Designing a minibinder against an OmpR/PhoB-type domain

The target is an OmpR/PhoB-type domain-containing protein from Sphingomonadaceae. The site is a mostly helical surface, and the binder is a 74-residue minibinder.

Target sequence: MAERFERFGAYEFDRVGETVTLDGTPVVLTGKEFALAYLFFANQHKPLSRGYLMEAVWKSMADLSTRTLDMHVSRIRTKLQLRSDNGFRLQTVFNYGYRLESC

Starting binder: HYEYLLQGLSPEQRARAIDFVQDIMGLLVEFAEEDGLTAAEILSQAESDIREMAEEEGLDADIVMSMLRELVNQ

Predicted structure:
């Protein structure tokens, strides 16, 4: 089970249990929120397109007219405090998608 | 203004509902500006997605939608 747990700064992801802790404190995420968060942390500094995120998490090439991705991103940004407070900032890449930056 | 919708919820459930609604409300305003629509129109378009998300978080979708409707109509 060498890859069950992955740590990114103050965040620890349990890939089998699909849970995350921030400074050792559990953060309650839904299944889609966990999948999104892990994708961002595993792909730091790489802009991820809306289409890629929709296909990877929702298993569809979602029409950009739905706002479900943006709403889920807002929820994980809040729940995981990804506005620079804990070494990471989840940024919107205008007209493209999102990117997690270490800072 | 939406306090009456929160009666009967535990303090923990209230906090979670308010937190959820505040995040979504901020996005509805942004989406409305981008699309040239009212926040109420965006809320109507996004209702099924919002309900699904609320239920996934263990929130009462009818309460959440009622709270959002109160806010967009102010």
């Amino acid at each position: 089970m060498a890859e069950r747990f992955e740590r990114f700064g103050a965040y620890e992801f349990d890939r089998v249990g699909e849970t995350v802790t921030l400074d050792g404190t559990p953060v309650v995420l839904t299944g889609k929120e966990f999948a999104l968060a892990y994708l961002f942390f595993a792909n730091q500094h790489k802009p991820l397109s809306r289409g890629y995120l929709m296909e990877a998490v929702w298993k569809s090439m979602a029409d950009l007219s739905t706002r479900t991705l943006d709403m889920h991103v807002s929820r994980i940004r809040t729940k995981l405090q990804l506005r620079s407070d804990n070494g990471f900032r989840l940024q919107t890449v205008f007209n493209y998608g999102y990117r997690l930056e270490s800072c | 203004h939406y306090e009456y919708l929160l009666q009967g919820l535990s303090p923990e459930q209230r906090a979670r509902a308010i937190d959820f609604v505040q995040d979504i409300m901020g996005l509805l305003v942004e989406f409305a500006e981008e699309d040239g629509l009212t926040a109420a129109e965006i809320l109507s378009q996004a209702e099924s997605d919002i309900r699904e998300m609320a239920e996934e978080e263990g929130l009462d979708a009818d309460i959440v939608m009622s709270m959002l409707r109160e806010l967009v109509n102010q």

One target helix supplies Arg67, Asp70, Met71, His72, Ser74, Arg75, Thr78 and Lys79, with Thr30, Glu33, Ser65 and Arg83 nearby. All structures and outcomes here are computed, and none is measured in a laboratory. Each round makes replacements in the current lead, initially the starting binder, and is judged against it.

What does p.Pro11Gly do in helix 2? Prediction: the modelled interaction gets weaker. Neither residue keeps a steady hold on the target, so contacts do not explain this. Glycine's flexibility may unsettle the helix.

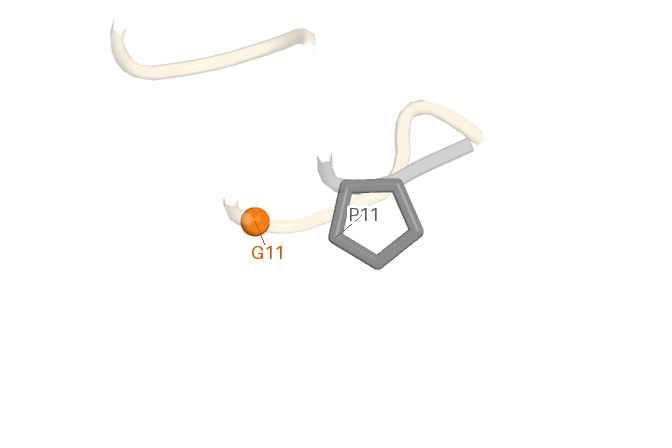
In p.Pro11Gly no target residue is near enough to draw; close-ups show old side chains gray, new ones orange and target residues blue. Dashes in these pictures mark polar contacts in a single prediction; only those that persist from model to model count as bonds in the text.

How does p.Phe20Met + p.Glu56Leu fare across helices 2 and 3? Prediction: it is very harmful. Phe20 rests against target Arg75 and Glu56 against target Thr30 in the lead. The variant has no reliable placement, and neither replacement can be singled out.

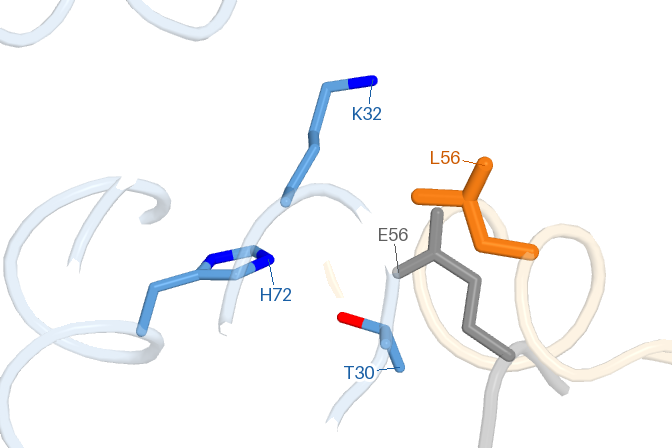
p.Glu56Leu is shown with target Thr30, Lys32 and His72.

What about p.Phe20Tyr + p.Leu27Ala, both in helix 2? Prediction: the pair impairs binding. Tyr20 loses the packing on target Arg75. Leu27 covers target Met71 and Ser74, whereas little alanine only grazes Met71. The binder shifts and loses salt bridges to both arginines, perhaps for want of nonpolar support.

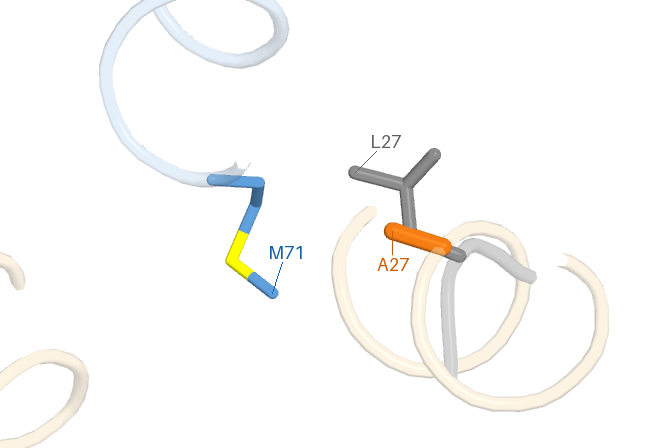
p.Leu27Ala is shown with target Met71, the old binder overlaid on the new pose.

What follows from p.Glu34Phe in helix 2? Prediction: the modelled interaction gets much weaker. Glu34 forms a salt bridge with target Arg67, which an uncharged ring cannot do. No dependable pose emerges, suggesting that an acid suits this spot.

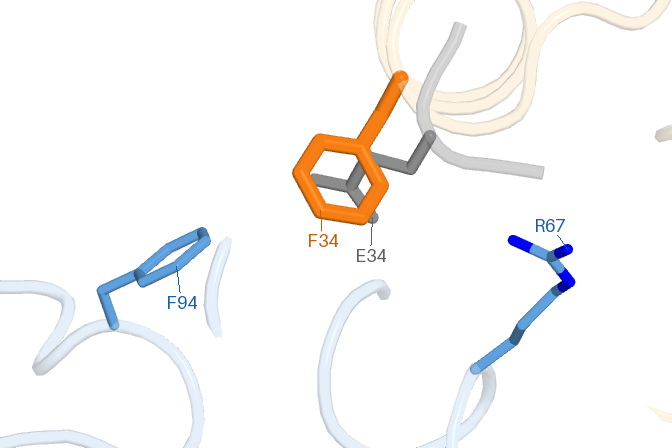
p.Glu34Phe appears with target Arg67 and Phe94.

How does the target take p.Asp23Glu in helix 2? Prediction: binding is greatly impaired. Asp23 bridges to target Arg75 and hydrogen-bonds to target Thr78. Glutamate, one carbon longer, keeps the bridge but loses Thr78, and binder Asp19 lets go of Arg75. Length seems to matter as well as charge.

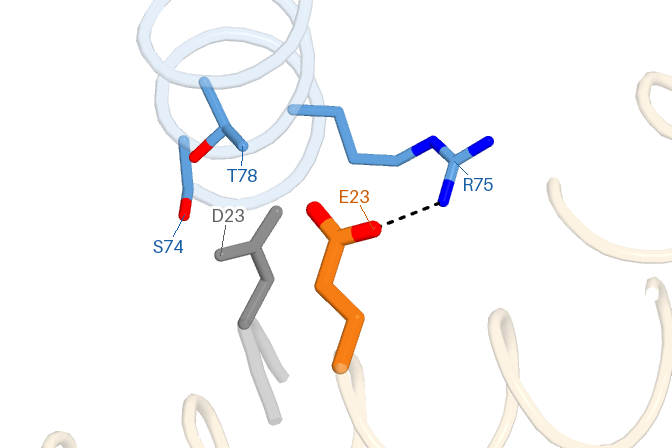
p.Asp23Glu appears with target Ser74, Arg75 and Thr78.

What happens with p.Asp35Tyr + p.Asp49Thr, in helices 2 and 3? Prediction: the combination is very harmful. Asp35 pairs with target Arg67 in the lead, and Asp49 lies against target Thr68. Removing both acids may suit this basic surface poorly, but the variant's pose is too uncertain to say more.

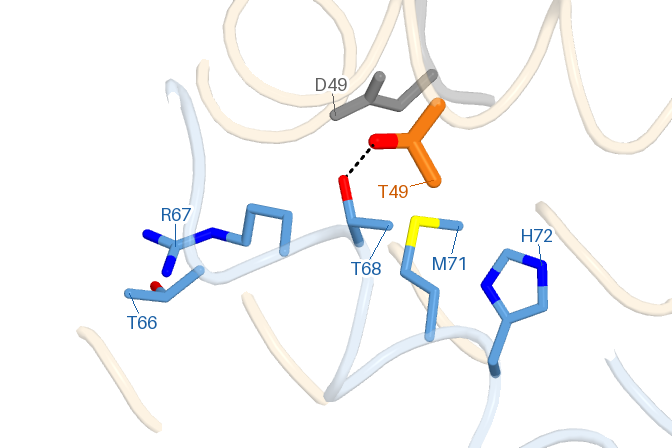
p.Asp49Thr is drawn with target Arg67, Thr68 and Met71 among its neighbors.

And p.Asp23Glu + p.Phe31Glu, within helix 2? Prediction: the modelled interaction gets weaker. Glu23 hydrogen-bonds to target Ser74, giving up Thr78 and the Arg75 salt bridge. Phe31 packs against target Arg67 and Asp70; Glu31 instead bridges to Arg67, while binder Glu34 and Asp35 lose their bridges. The acids may be competing for the same partner.

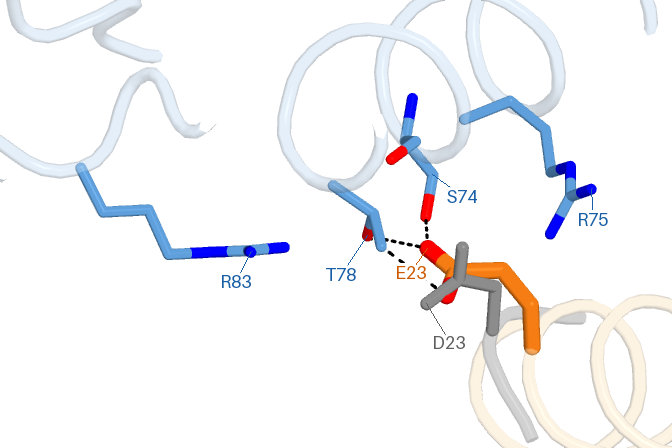
p.Asp23Glu is drawn with target Ser74, Arg75, Thr78 and Arg83.

What does p.Met25Tyr + p.Phe31Trp do in helix 2? Prediction: it improves binding, and this becomes the current lead. Position 25 makes no lasting contact either way. Trp31 keeps the packing on target Arg67 and Asp70 and, having a ring NH, adds a hydrogen bond to Asp70, though binder Asp19 and Glu34 lose salt bridges. Tryptophan is a plausible contributor, but is not tested alone.

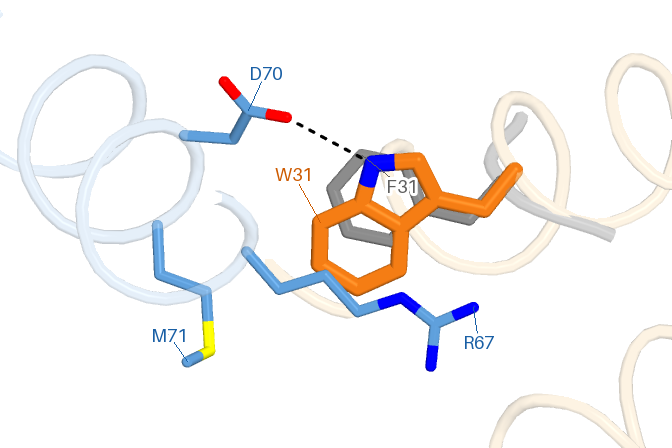
p.Phe31Trp is shown with target Arg67, Asp70 and Met71.

What comes of p.Met53Leu in helix 3? Prediction: the modelled interaction gets stronger, and Leu53 is carried forward. Methionine lies against target Met71, His72 and Arg75; leucine keeps Met71 and His72. With no contact gained, the benefit may come from a less flexible side chain fitting the same patch.

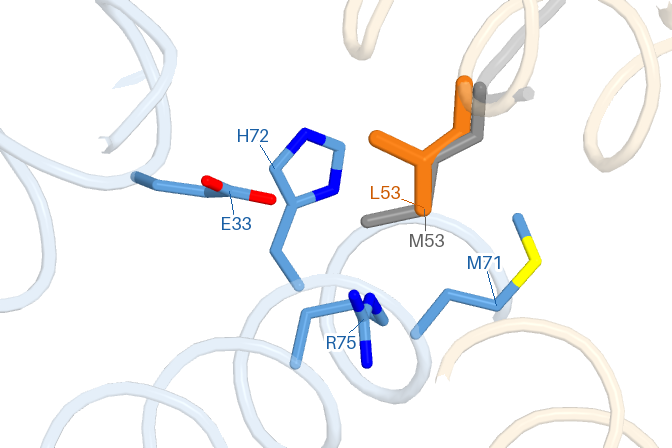
p.Met53Leu is shown with target Glu33, Met71, His72 and Arg75.

How does p.Glu57Gln play out in helix 3? Prediction: it is very harmful. Glu57 bridges to target Arg75 and Lys79, despite sitting near the like-charged target Glu33. Neutral glutamine ends up hydrogen-bonded to target Arg67 in another pose. The charge apparently helps hold the binder in position.

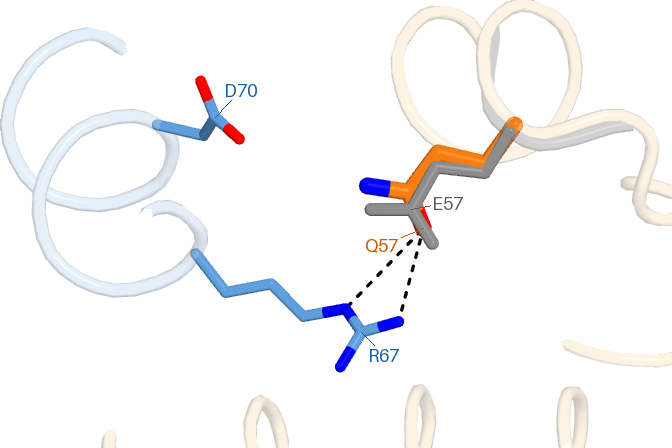
p.Glu57Gln appears with target Arg67 and Asp70, the old binder overlaid on the new pose.

What about p.Glu56Lys, next door? Prediction: binding is impaired. Glu56 only brushes target Thr30 and His72. The binder docks differently, with Lys56 bridging to target Asp70 but crowding the positive target Arg50. So light an original contact hardly explains the move.

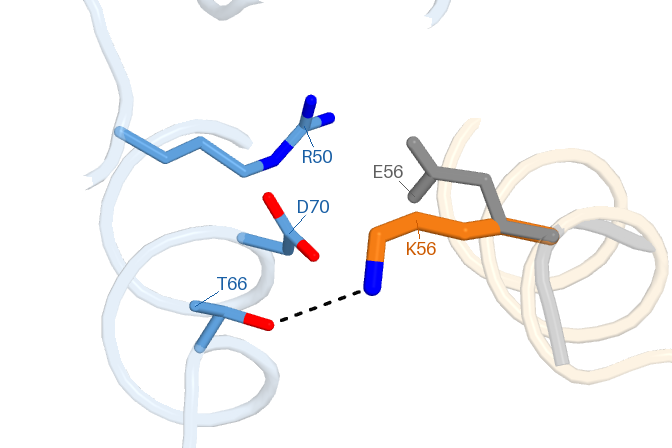
p.Glu56Lys appears with target Arg50, Thr66 and Asp70, the old binder overlaid on the new pose.

Where does p.Asp19Ala + p.Phe20Tyr in helix 2 take us? Prediction: to a much weaker modelled interaction. Asp19 skims target Arg75 and Phe20 leans on it. In the altered pose, Ala19 has no steady partner and Tyr20 meets target Arg67. Tyrosine's hydroxyl may fit poorly at the original spot, though it never arrives alone.

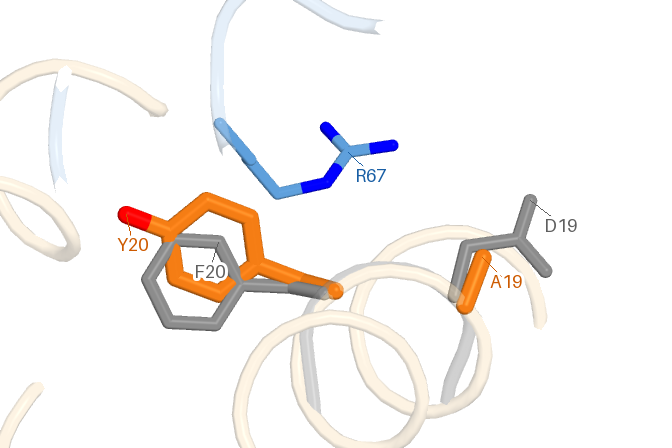
p.Asp19Ala + p.Phe20Tyr is drawn with target Arg67, the old binder overlaid on the new pose.

What does p.Ile42Arg + p.Leu53Ala do in helix 3? Prediction: it greatly impairs binding. Ile42 packs against target Arg67, where arginine now brings a like charge. Ala53 scarcely reaches target Met71 and loses His72. Repulsion and lost packing could both contribute.

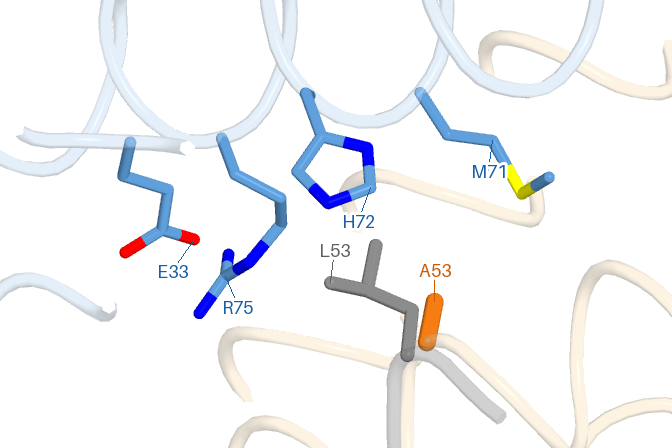
p.Leu53Ala is drawn with target Glu33, Met71, His72 and Arg75.

How does p.Asp19His + p.Glu57Tyr fare, spanning helices 2 and 3? Prediction: the pair is very harmful. Both acids beside target Arg75 disappear, along with Glu57's salt bridges. The binder relocates, His19 hydrogen-bonding to target Arg67 and Tyr57 grazing it. This echoes the earlier loss of charge at 57.

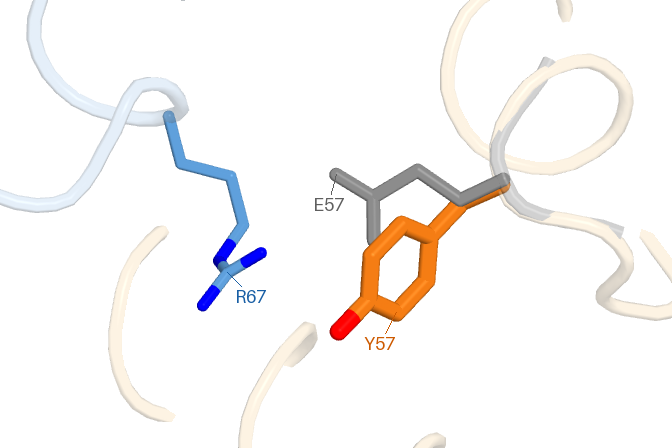
p.Glu57Tyr is shown with target Arg67, the old binder overlaid on the new pose.

And p.Asp49Leu + p.Leu53Phe, in helix 3? Prediction: the modelled interaction gets far weaker. In the lead, Asp49 lightly meets target Ser65 and Met71, and Leu53 sits against Met71 and His72. The variant cannot be placed with confidence; the ring's bulk or the missing acid could be responsible.

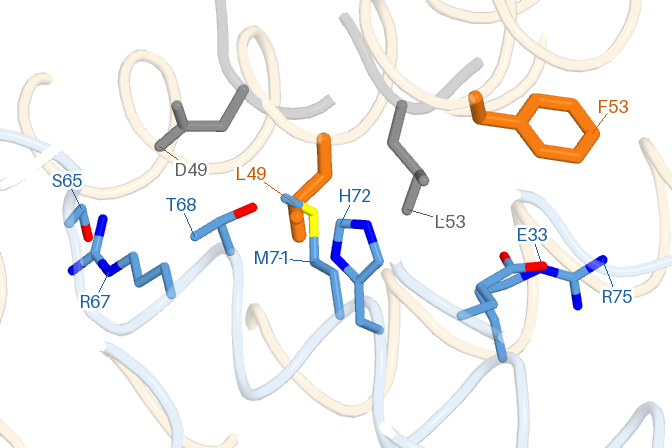
p.Asp49Leu + p.Leu53Phe is laid onto the earlier design's pose, with target residues including Ser65, Met71 and His72.

What happens with p.Asp23Tyr in helix 2? Prediction: it impairs binding. Aspartate's links to target Ser74, Arg75 and Thr78 vanish, and tyrosine lies against target Arg67 in a new arrangement. As with glutamate, the result suggests this spot prefers a short acid.

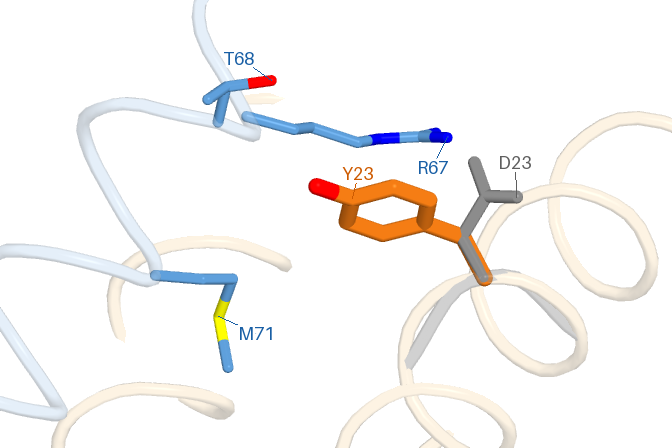
p.Asp23Tyr is shown with target Arg67, Thr68 and Met71, the old binder overlaid on the new pose.

What comes of p.Arg16Gln + p.Ala46Tyr, in helices 2 and 3? Prediction: the pair is helpful and joins the current lead. Arg16 has no stable contact, while Gln16 brushes target Arg75. Ala46 hardly reaches target Arg67, but Tyr46 packs against it and hydrogen-bonds to it. Binder Glu34 regains its Arg67 bridge, although Trp31 loses its hydrogen bond. The added ring, the removed positive charge or both may help.

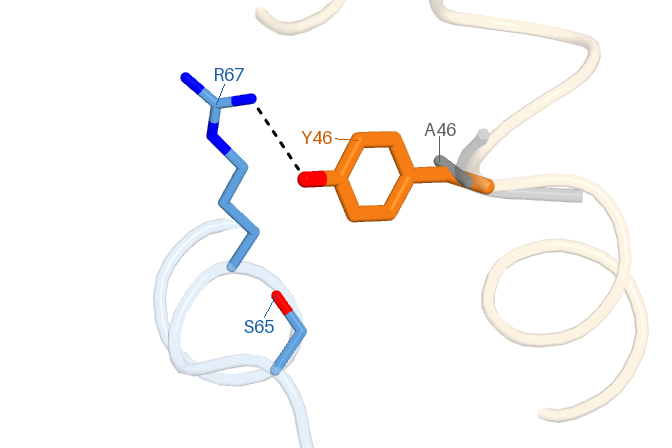
p.Ala46Tyr appears with target Ser65 and Arg67.

What does p.Glu56Lys + p.Met65Ile do, in helices 3 and 4? Prediction: it is harmless but no gain, so the lead stays. Lys56 skims target Thr30, as glutamate does, but no longer His72. Binder position 65 stays clear of the target, and Leu53 slips off target Met71. Lysine's earlier cost evidently depends on context.

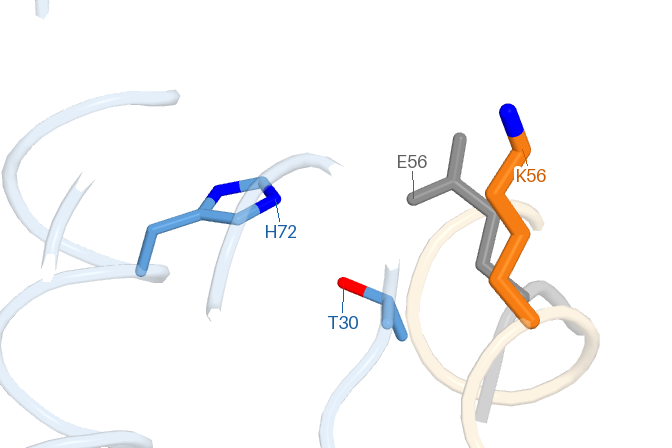
p.Glu56Lys appears with target Thr30 and His72.

The best design overall carries p.Arg16Gln + p.Met25Tyr + p.Phe31Trp + p.Ala46Tyr + p.Met53Leu. It is predicted to bind far better than the starting binder, with a confidently modelled interface.

Final binder: HYEYLLQGLSPEQRAQAIDFVQDIYGLLVEWAEEDGLTAAEILSQYESDIRELAEEEGLDADIVMSMLRELVNQ

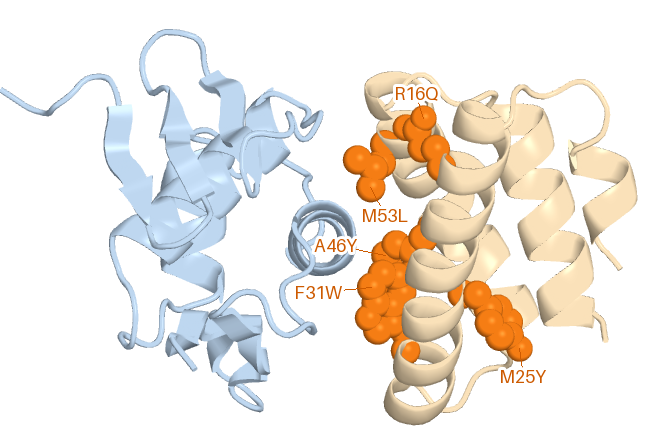
The final complex shows the target in pale blue, the binder in pale orange and side chains changed from the start as orange spheres.

So what does this target want? The predictions favor a nonpolar center flanked by acids. In the center, binder Ile24, Leu27, Trp31 and Leu53 cover target Met71, with leucine preferred to methionine at 53. On one side, binder Asp23 joins target Arg75 and Thr78, Glu57 pairs with Arg75 and Lys79, and Phe20 lies against Arg75. On the other, target Arg67 meets binder Glu34 and Asp35 and the rings of Trp31 and Tyr46.

The predictions argue against removing the charge at binder positions 34 or 57, enlarging Asp23, or putting glycine at 11. Less certainly, since these come paired with other replacements, they discourage changing Phe20 or Asp35, shrinking Leu27 or Leu53, a ring at 53, and a positive charge facing target Arg67.